# Nanobody mutations at a helix and loop site on a DUF5071 protein

An aspartate in a short loop between helices lies at the center of this site on a DUF5071 domain-containing protein from Lachnospiraceae. The binder is a 126-residue nanobody. All structures and binding effects are computed estimates that only experiment could confirm.

Target: MLKDIFCMLDEDNDKKTQNKGIEMAKIIQDISPFLQPVEPQFNKNIWHNCAVIICNRSDKQLEAYLDRILEWLQDMNWPGAFLVSERLENFSGELLLPHFLKAIKICLDQADEAWLDNLSLLIKNKELSLMLDETLYKELKVRYNDCWTPKI

Starting nanobody: QVQLVESGGGLVQPGGSLRLSCAASGSIYKFNPRGWYRQAPGKQRELVAHIYGRGKTKYADSVKGRFTISRDNAKNTVYLQMNSLKPEDTAVYYCNEEPSLWELLTSPGGEPETSWGQGTQVTVSS

In silico complex, binder last:
């Protein structure tokens, strides 16, 4: 079943086949296979549709996977990365906050400026932003303005 | 070190109101997370209300709709407005101040400490 779903999710297929794969994935309880799967035969061609599958799940279903979901934002050129960021923009701030802070801590400890710049997208999450202190918010806001807003 | 001083406790009838205050002194003013906790005799200290650095609030289910936490940053003071008080609200109320999230993220291997006030008694009785 899972292998057949992955074959359908390939973006080289027509949209009808891709949509059928997405619909079939709704019955799969364990979503961990859809988190940036490393499948040599598909490369990253299935990642966008895997992100669609993930993002259709509830906050409750996704909570246990938030660390891995945040890792999808390490490179915004990865298929599905912007879809994931949009999904997290609407996530419960209370559930997201501990995982968000953990990802930021990793970025600071490893000097991962690219991932930190990408995590700044999540200041668009209003509930999360209200939970930050002013210093952390300002640090992220500067990165957000530099990386993600049009220059005028 | 930050010193936290609670005030506004007292004896009140059921259905009454009280406003607790928690003033911070002895340090530079900050927008750190602040909270109110309570402890009744023989029970563990429990969260009543919390306010995060940029104003998100959280309440214990038992006080939702009756209690409101607020902050006056100019006075570095946090308030707990307690309405529709019940005898089960009787407890010593403590305020606290937690480290900012930025302090937690940037502390080199150390864990900055939560600060606590001395407490103020609230008694709801006929």
């Amino acid at each position: 079943m899972l292998k057949d779903i992955f074959c359908m999710l390939d973006e080289d297929n027509d949209k009808k086949t891709q949509n059928k794969g997405i619909e079939m994935a709704k019955i799969i309880q364990d979503i961990s296979p859809f988190l940036q799967p490393v499948e040599p035969q598909f490369n990253k061609n299935i990642w966008h549709n895997c992100a669609v599958i993930i993002c259709n799940r509830s906050d409750k279903q996704l909570e246990a996977y938030l660390d891995r979901i945040l890792e999808w934002l390490q490179d915004m050129n990865w298929p599905g990365a912007f879809l994931v960021s949009e999904r997290l923009e609407n996530f419960s701030g209370e559930l997201l906050l501990p995982h968000f802070l953990k990802a930021i801590k990793i970025c600071l400890d490893q000097a991962d400026e690219a991932w930190l710049d990408n995590l700044s997208l999540l200041i668009k999450n209003k509930e999360l932003s209200l939970m930050l202190d002013e210093t952390l918010y300002k640090e992220l806001k500067v990165r957000y303005n530099d990386c993600w807003t049009p220059k005028i | 070190q930050v010193q936290l001083v609670e005030s506004g406790g007292g004896l009140v009838q059921p259905g009454g109101s009280l406003r607790l205050s928690c003033a911070a002194s002895g340090s530079i003013y900050k927008f750190n997370p602040r909270g109110w906790y309570r402890q009744a005799p023989g029970k563990q200290r429990e969260l009543v209300a919390h306010i995060y650095g940029r104003g998100k609030t959280k309440y214990a289910d038992s006080v939702k709709g009756r209690f409101t936490i607020s902050r006056d940053n100019a006075k570095n003071t946090v308030y707990l407005q307690m309405n529709s008080l019940k005898p089960e609200d009787t407890a010593v109320y403590y305020c606290n101040e937690e480290p900012s999230l930025w302090e937690l993220l940037t502390s080199p291997g150390g864990e900055p400490e939560t600060s606590w006030g001395q407490g103020t008694q609230v008694t709801v009785s006929s």

Numbering is sequential along each chain and follows no antibody scheme. The nanobody's CDR2 runs along target residues E127 to E134, while its CDR3 meets that aspartate, D133, and the neighboring helices. Each round mutates the working design, the best nanobody so far, and is compared with it.

## Round 1: G53K

G53K in CDR2 is predicted to destabilize the complex severely. The glycine only grazes target M131, L132 and D133, and the lysine variant yields no reliable binding geometry. A side chain here may crowd the target loop. The mutation is dropped.

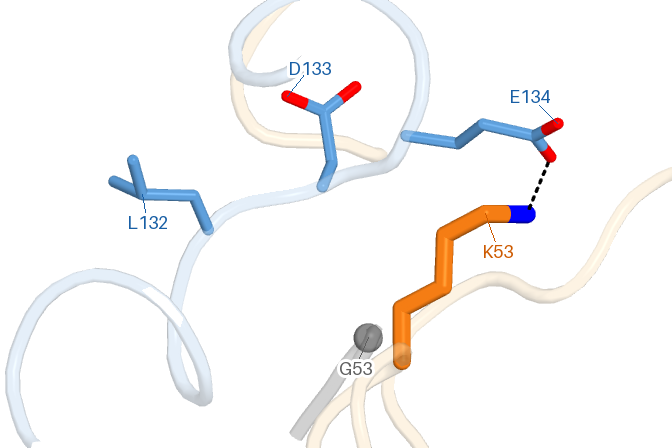
G53K near target L132, D133 and E134, with the old side chain gray, the new one orange and target residues blue. These views use one predicted model apiece and draw its polar contacts as dashes; the text counts only contacts that most of the models share.

## Round 2: R54S

Predicted binding falls sharply with R54S in CDR2, and arginine stays. R54 forms a salt bridge with target E134, hydrogen-bonds to the S129 backbone and lies against L130, L132, D133 and Y137. Serine probably cannot span this surface, and the variant cannot be placed with confidence.

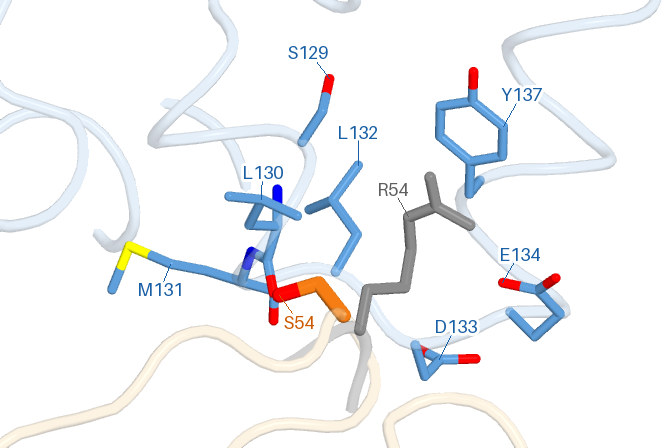
R54S laid onto the earlier design's pose, with target S129 to E134 and Y137.

## Round 3: K56R

K56R in CDR2 reduces predicted binding and is not kept. Arginine preserves the lysine's salt bridge to target E127 and its contacts with L130 and M131. Binder S100 gains a hydrogen bond to D133, but binder G55 loses its backbone bond to L130, suggesting a less favorable seating of CDR2.

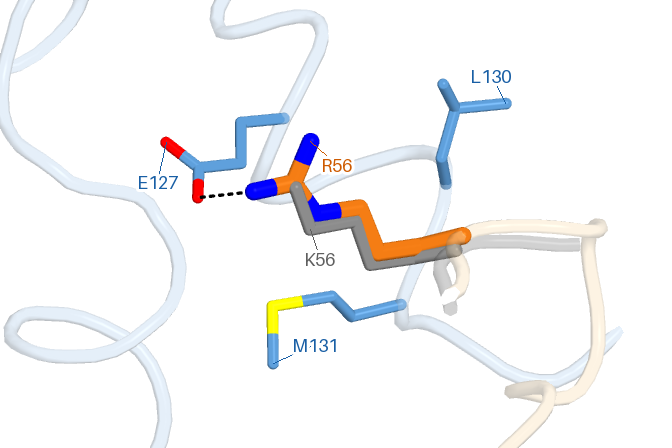
K56R with target E127, L130 and M131.

## Round 4: G55S

G55S is predicted to destabilize the complex strongly and is discarded. The glycine makes a main-chain hydrogen bond with target L130, whereas the serine variant has no dependable pose. This CDR2 turn may require backbone angles that favor glycine.

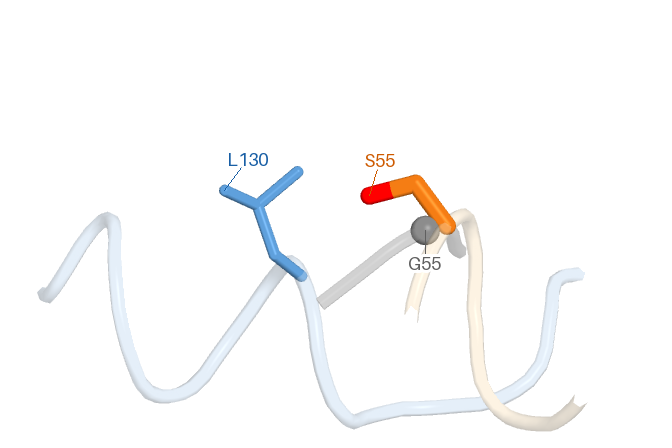
G55S beside target L130.

## Round 5: K30G

With K30G in CDR1, predicted binding is improved, and the variant becomes the working design. Neither residue touches the target consistently, so the contacts do not explain the gain.

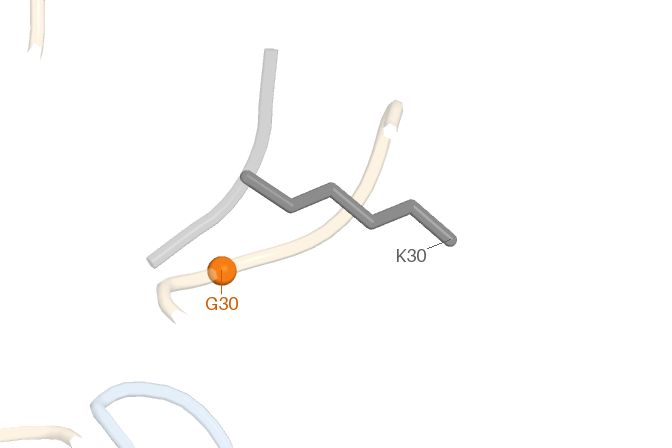
K30G, with no target residue close enough to be drawn.

## Round 6: S100D

S100D in CDR3 is predicted to destabilize the complex, so serine remains. Both side chains rest against target D133, but aspartate brings a second negative charge close to it. Repulsion is a likely contributor.

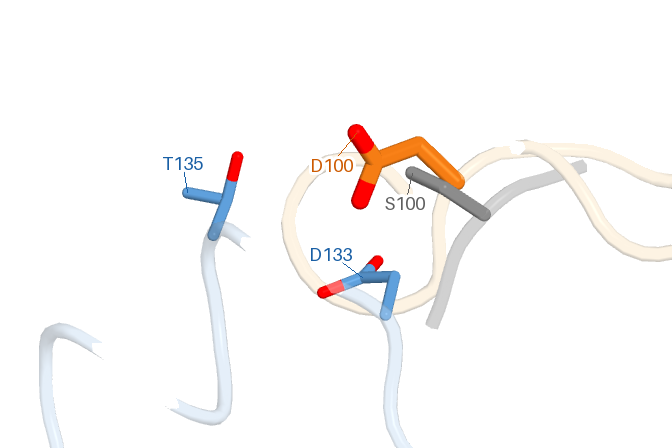
S100D with target D133 and T135.

## Round 7: Y52V

Predicted binding is greatly reduced by Y52V in CDR2, which is set aside. The tyrosine ring lies against target M131, and no reliable pose emerges with valine. The short, branched side chain probably leaves the methionine poorly covered.

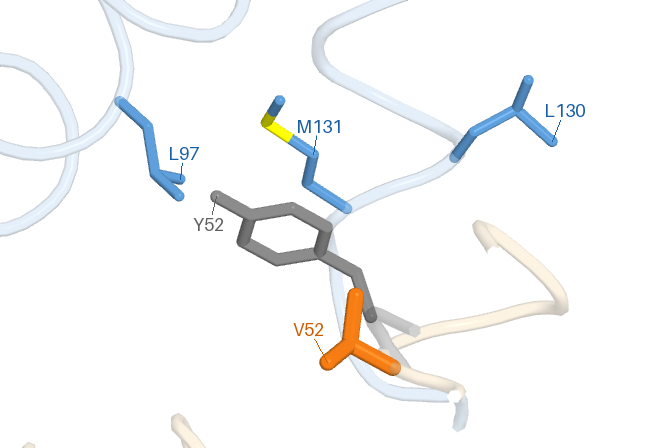
Y52V with target L97, L130 and M131.

## Round 8: L101Y

L101Y in CDR3 is predicted to stabilize the complex and joins K30G in the working design. Tyrosine keeps the leucine's contacts with target L101 and L132 and its backbone hydrogen bond to D133, while trading L136 for L97. The larger ring plausibly fills this leucine-rich patch better.

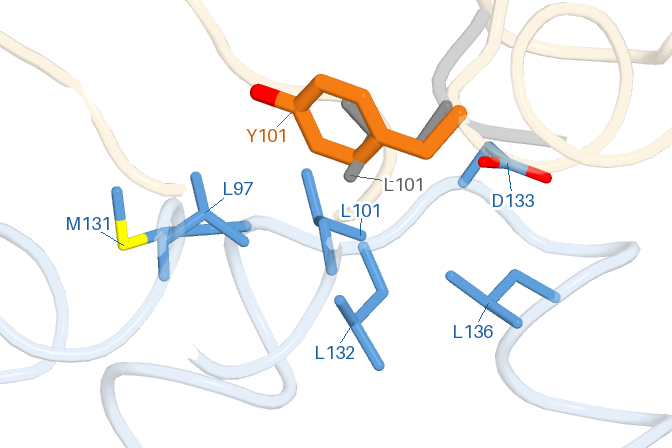
Binder L101Y with target L97, L101, M131, L132, D133 and L136.

## Round 9: S100H

S100H causes a large drop in predicted binding and is rejected. Histidine touches target D133 just as serine does, so the contacts offer no explanation. Together with S100D, the result suggests a preference for a small, neutral residue.

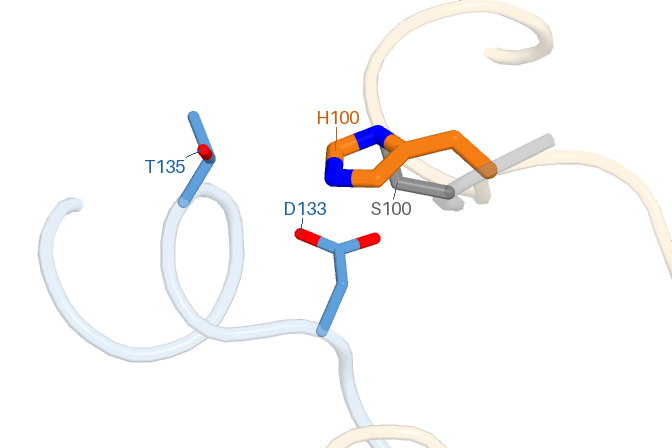
S100H with target D133 and T135.

## Round 10: K56R/T106Q

The pair K56R/T106Q is predicted to destabilize the complex, and neither mutation is retained. R56 still contacts target E127, L130 and M131 but now lacks the salt bridge. In CDR3, glutamine only brushes target L108, as threonine does, and binder S107 gains a backbone hydrogen bond to K105. The loss agrees with round 3, although the share due to T106Q is unknown.

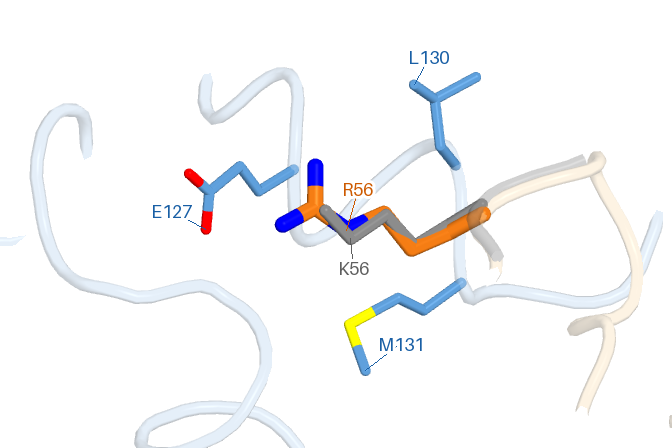
K56R with target E127, L130 and M131.

## Round 11: Y29G/G53F

Predicted binding is much reduced with Y29G/G53F, and both are dropped. CDR1 position 29 has no stable target contact before or after. F53 presses against target L132 and D133, while binder R54 loses its backbone bond to L132 and its close packing with D133 and E134. The ring may displace its neighbor, but an effect of Y29G cannot be excluded.

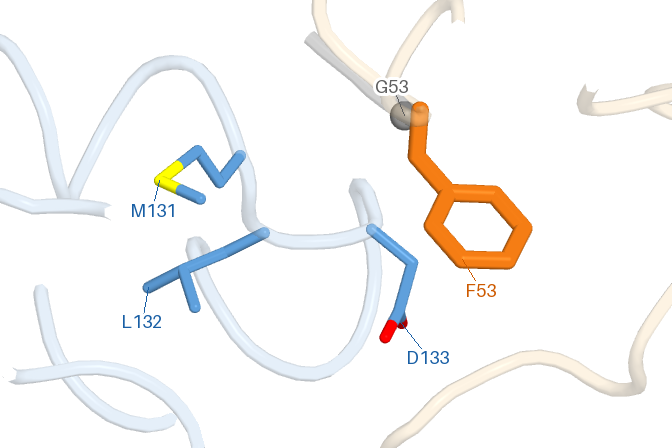
G53F with target M131, L132 and D133.

## Round 12: R54M

R54M reduces predicted binding, leaving the working design as it is. Methionine keeps the main-chain bonds to target L130 and L132 and most of the packing, but loses the E134 salt bridge and the S129 hydrogen bond. A long side chain appears to replace only part of what arginine provides.

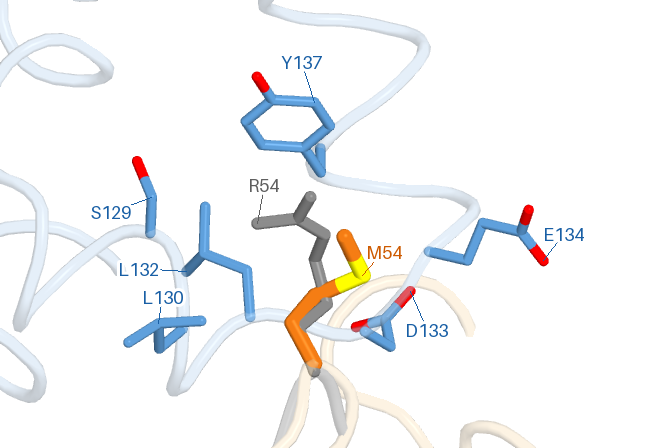
R54M with target S129, L130, L132, D133, E134 and Y137.

## Round 13: G53S

G53S is predicted to destabilize the complex and is not carried forward. Serine settles against target D133, binder Y52 reaches L97, and binder L105 gains a backbone bond to K105. However, binder R54 again loses its backbone bond to L132 and its packing with E134. Even a small side chain seems to disturb the adjacent arginine.

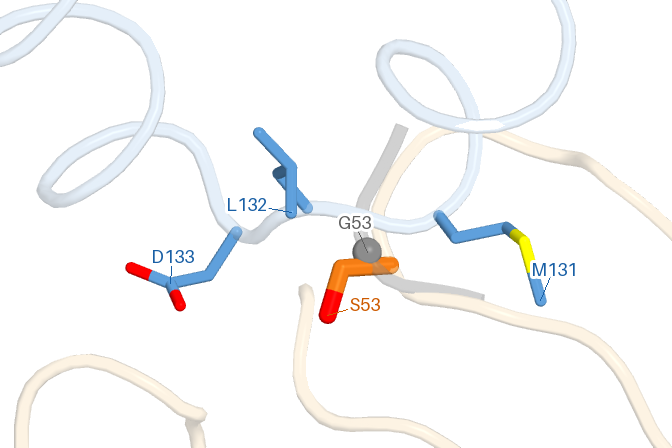
G53S with target M131, L132 and D133.

## Round 14: L105F

With L105F in CDR3, predicted binding is reduced, so leucine is kept. Both residues contact target L101, I104 and K105, but phenylalanine reaches L108 in place of L136. The ring may fit less well between these helices.

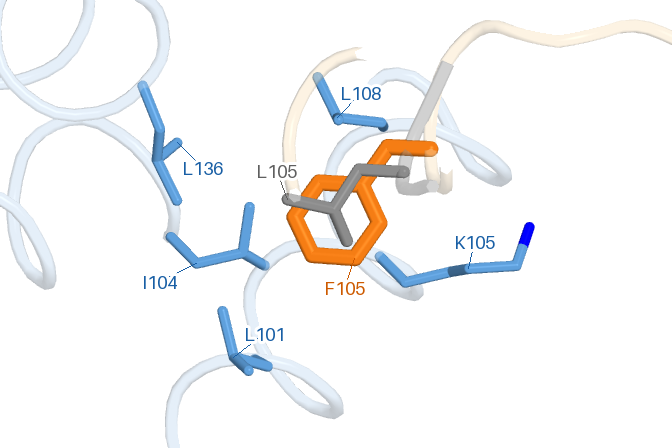
L105F with target L101, I104, K105, L108 and L136.

## Round 15: F31G/K56Y

F31G/K56Y is predicted to stabilize the complex, and both mutations enter the working design. In CDR1, the F31 contact with target E134 gives way to a glancing approach to D133. Y56 gives up the E127 salt bridge but still lies against E127, L130 and M131, and it adds packing and a hydrogen bond with E94. This link to another helix could account for the gain, though neither mutation is tested alone.

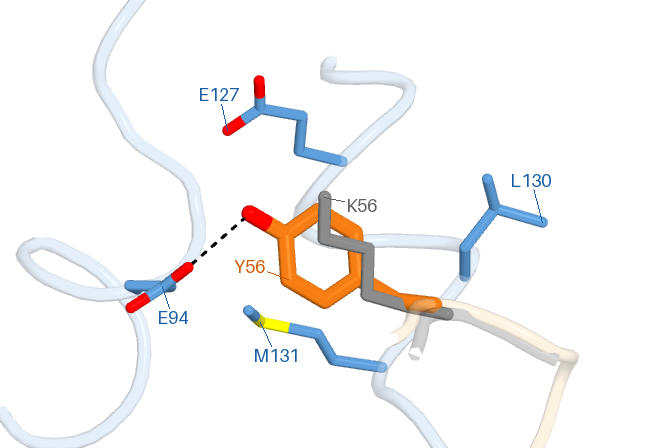
K56Y with target E94, E127, L130 and M131.

## Round 16: R54N

R54N sharply reduces predicted binding and is discarded. Asparagine hydrogen-bonds to the target backbone at S129 and L132, but the E134 salt bridge disappears and packing shrinks to L130. Binder K58 also loses its salt bridge to E94, while binder L105 gains a backbone bond to K105. As with serine, a short polar side chain appears unable to replace arginine's reach.

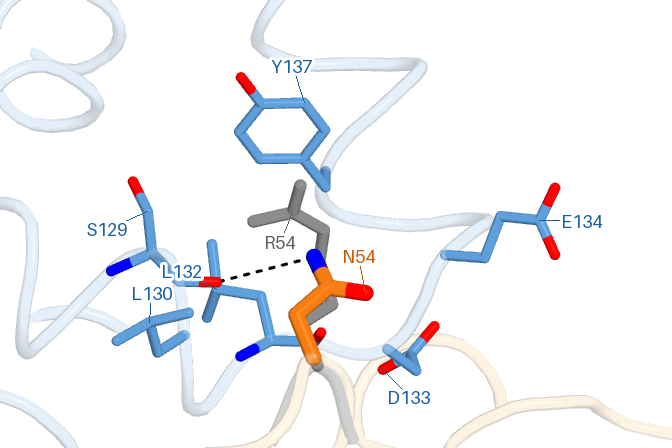
R54N with target S129, L130, L132, D133, E134 and Y137.

## The final design

The best design overall comes from round 15 and carries K30G/F31G/K56Y/L101Y. Its interface is modelled with confidence, and its predicted binding is greatly improved over the start.

Final nanobody: QVQLVESGGGLVQPGGSLRLSCAASGSIYGGNPRGWYRQAPGKQRELVAHIYGRGYTKYADSVKGRFTISRDNAKNTVYLQMNSLKPEDTAVYYCNEEPSYWELLTSPGGEPETSWGQGTQVTVSS

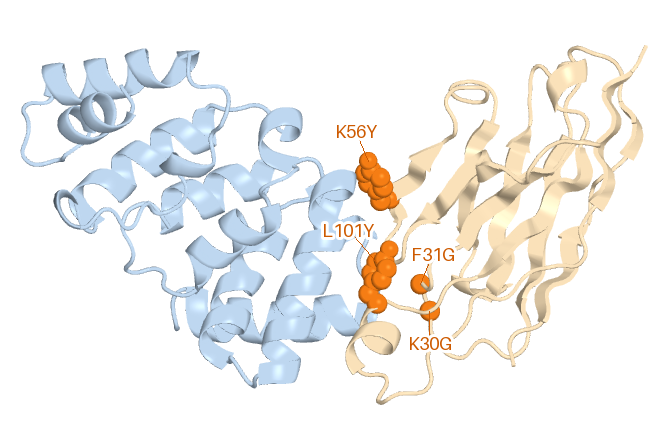
The final complex, with the target pale blue, the binder pale orange and side chains that differ from the start as orange spheres.

## What the predictions favor at this site

The predictions favor a CDR2 whose main chain, from position 53 to 56, hydrogen-bonds to the backbone of target L130 to L132. Glycine is preferred at binder positions 53 and 55, and arginine at 54, where it combines long-range packing with a salt bridge to target E134. Tyrosine at 52 covers target L97 and M131. Tyrosine at 56, supported only alongside F31G, joins binder K58 in engaging target E94.

In CDR3, the models favor a small, neutral serine at 100 beside target D133, tyrosine at 101 against the target's leucines, and leucine at 105 between the helices. Binder W102, never varied, contacts target T135, L136 and E139 and shares with Y101 the backbone hydrogen bonding to D133. CDR1 makes little contact, and the benefit of glycine at 30 remains unexplained.

The changes to avoid, by these predictions, are side chains at 53 or 55, loss of arginine at 54, valine at 52, arginine at 56, added charge or bulk at 100, and phenylalanine at 105.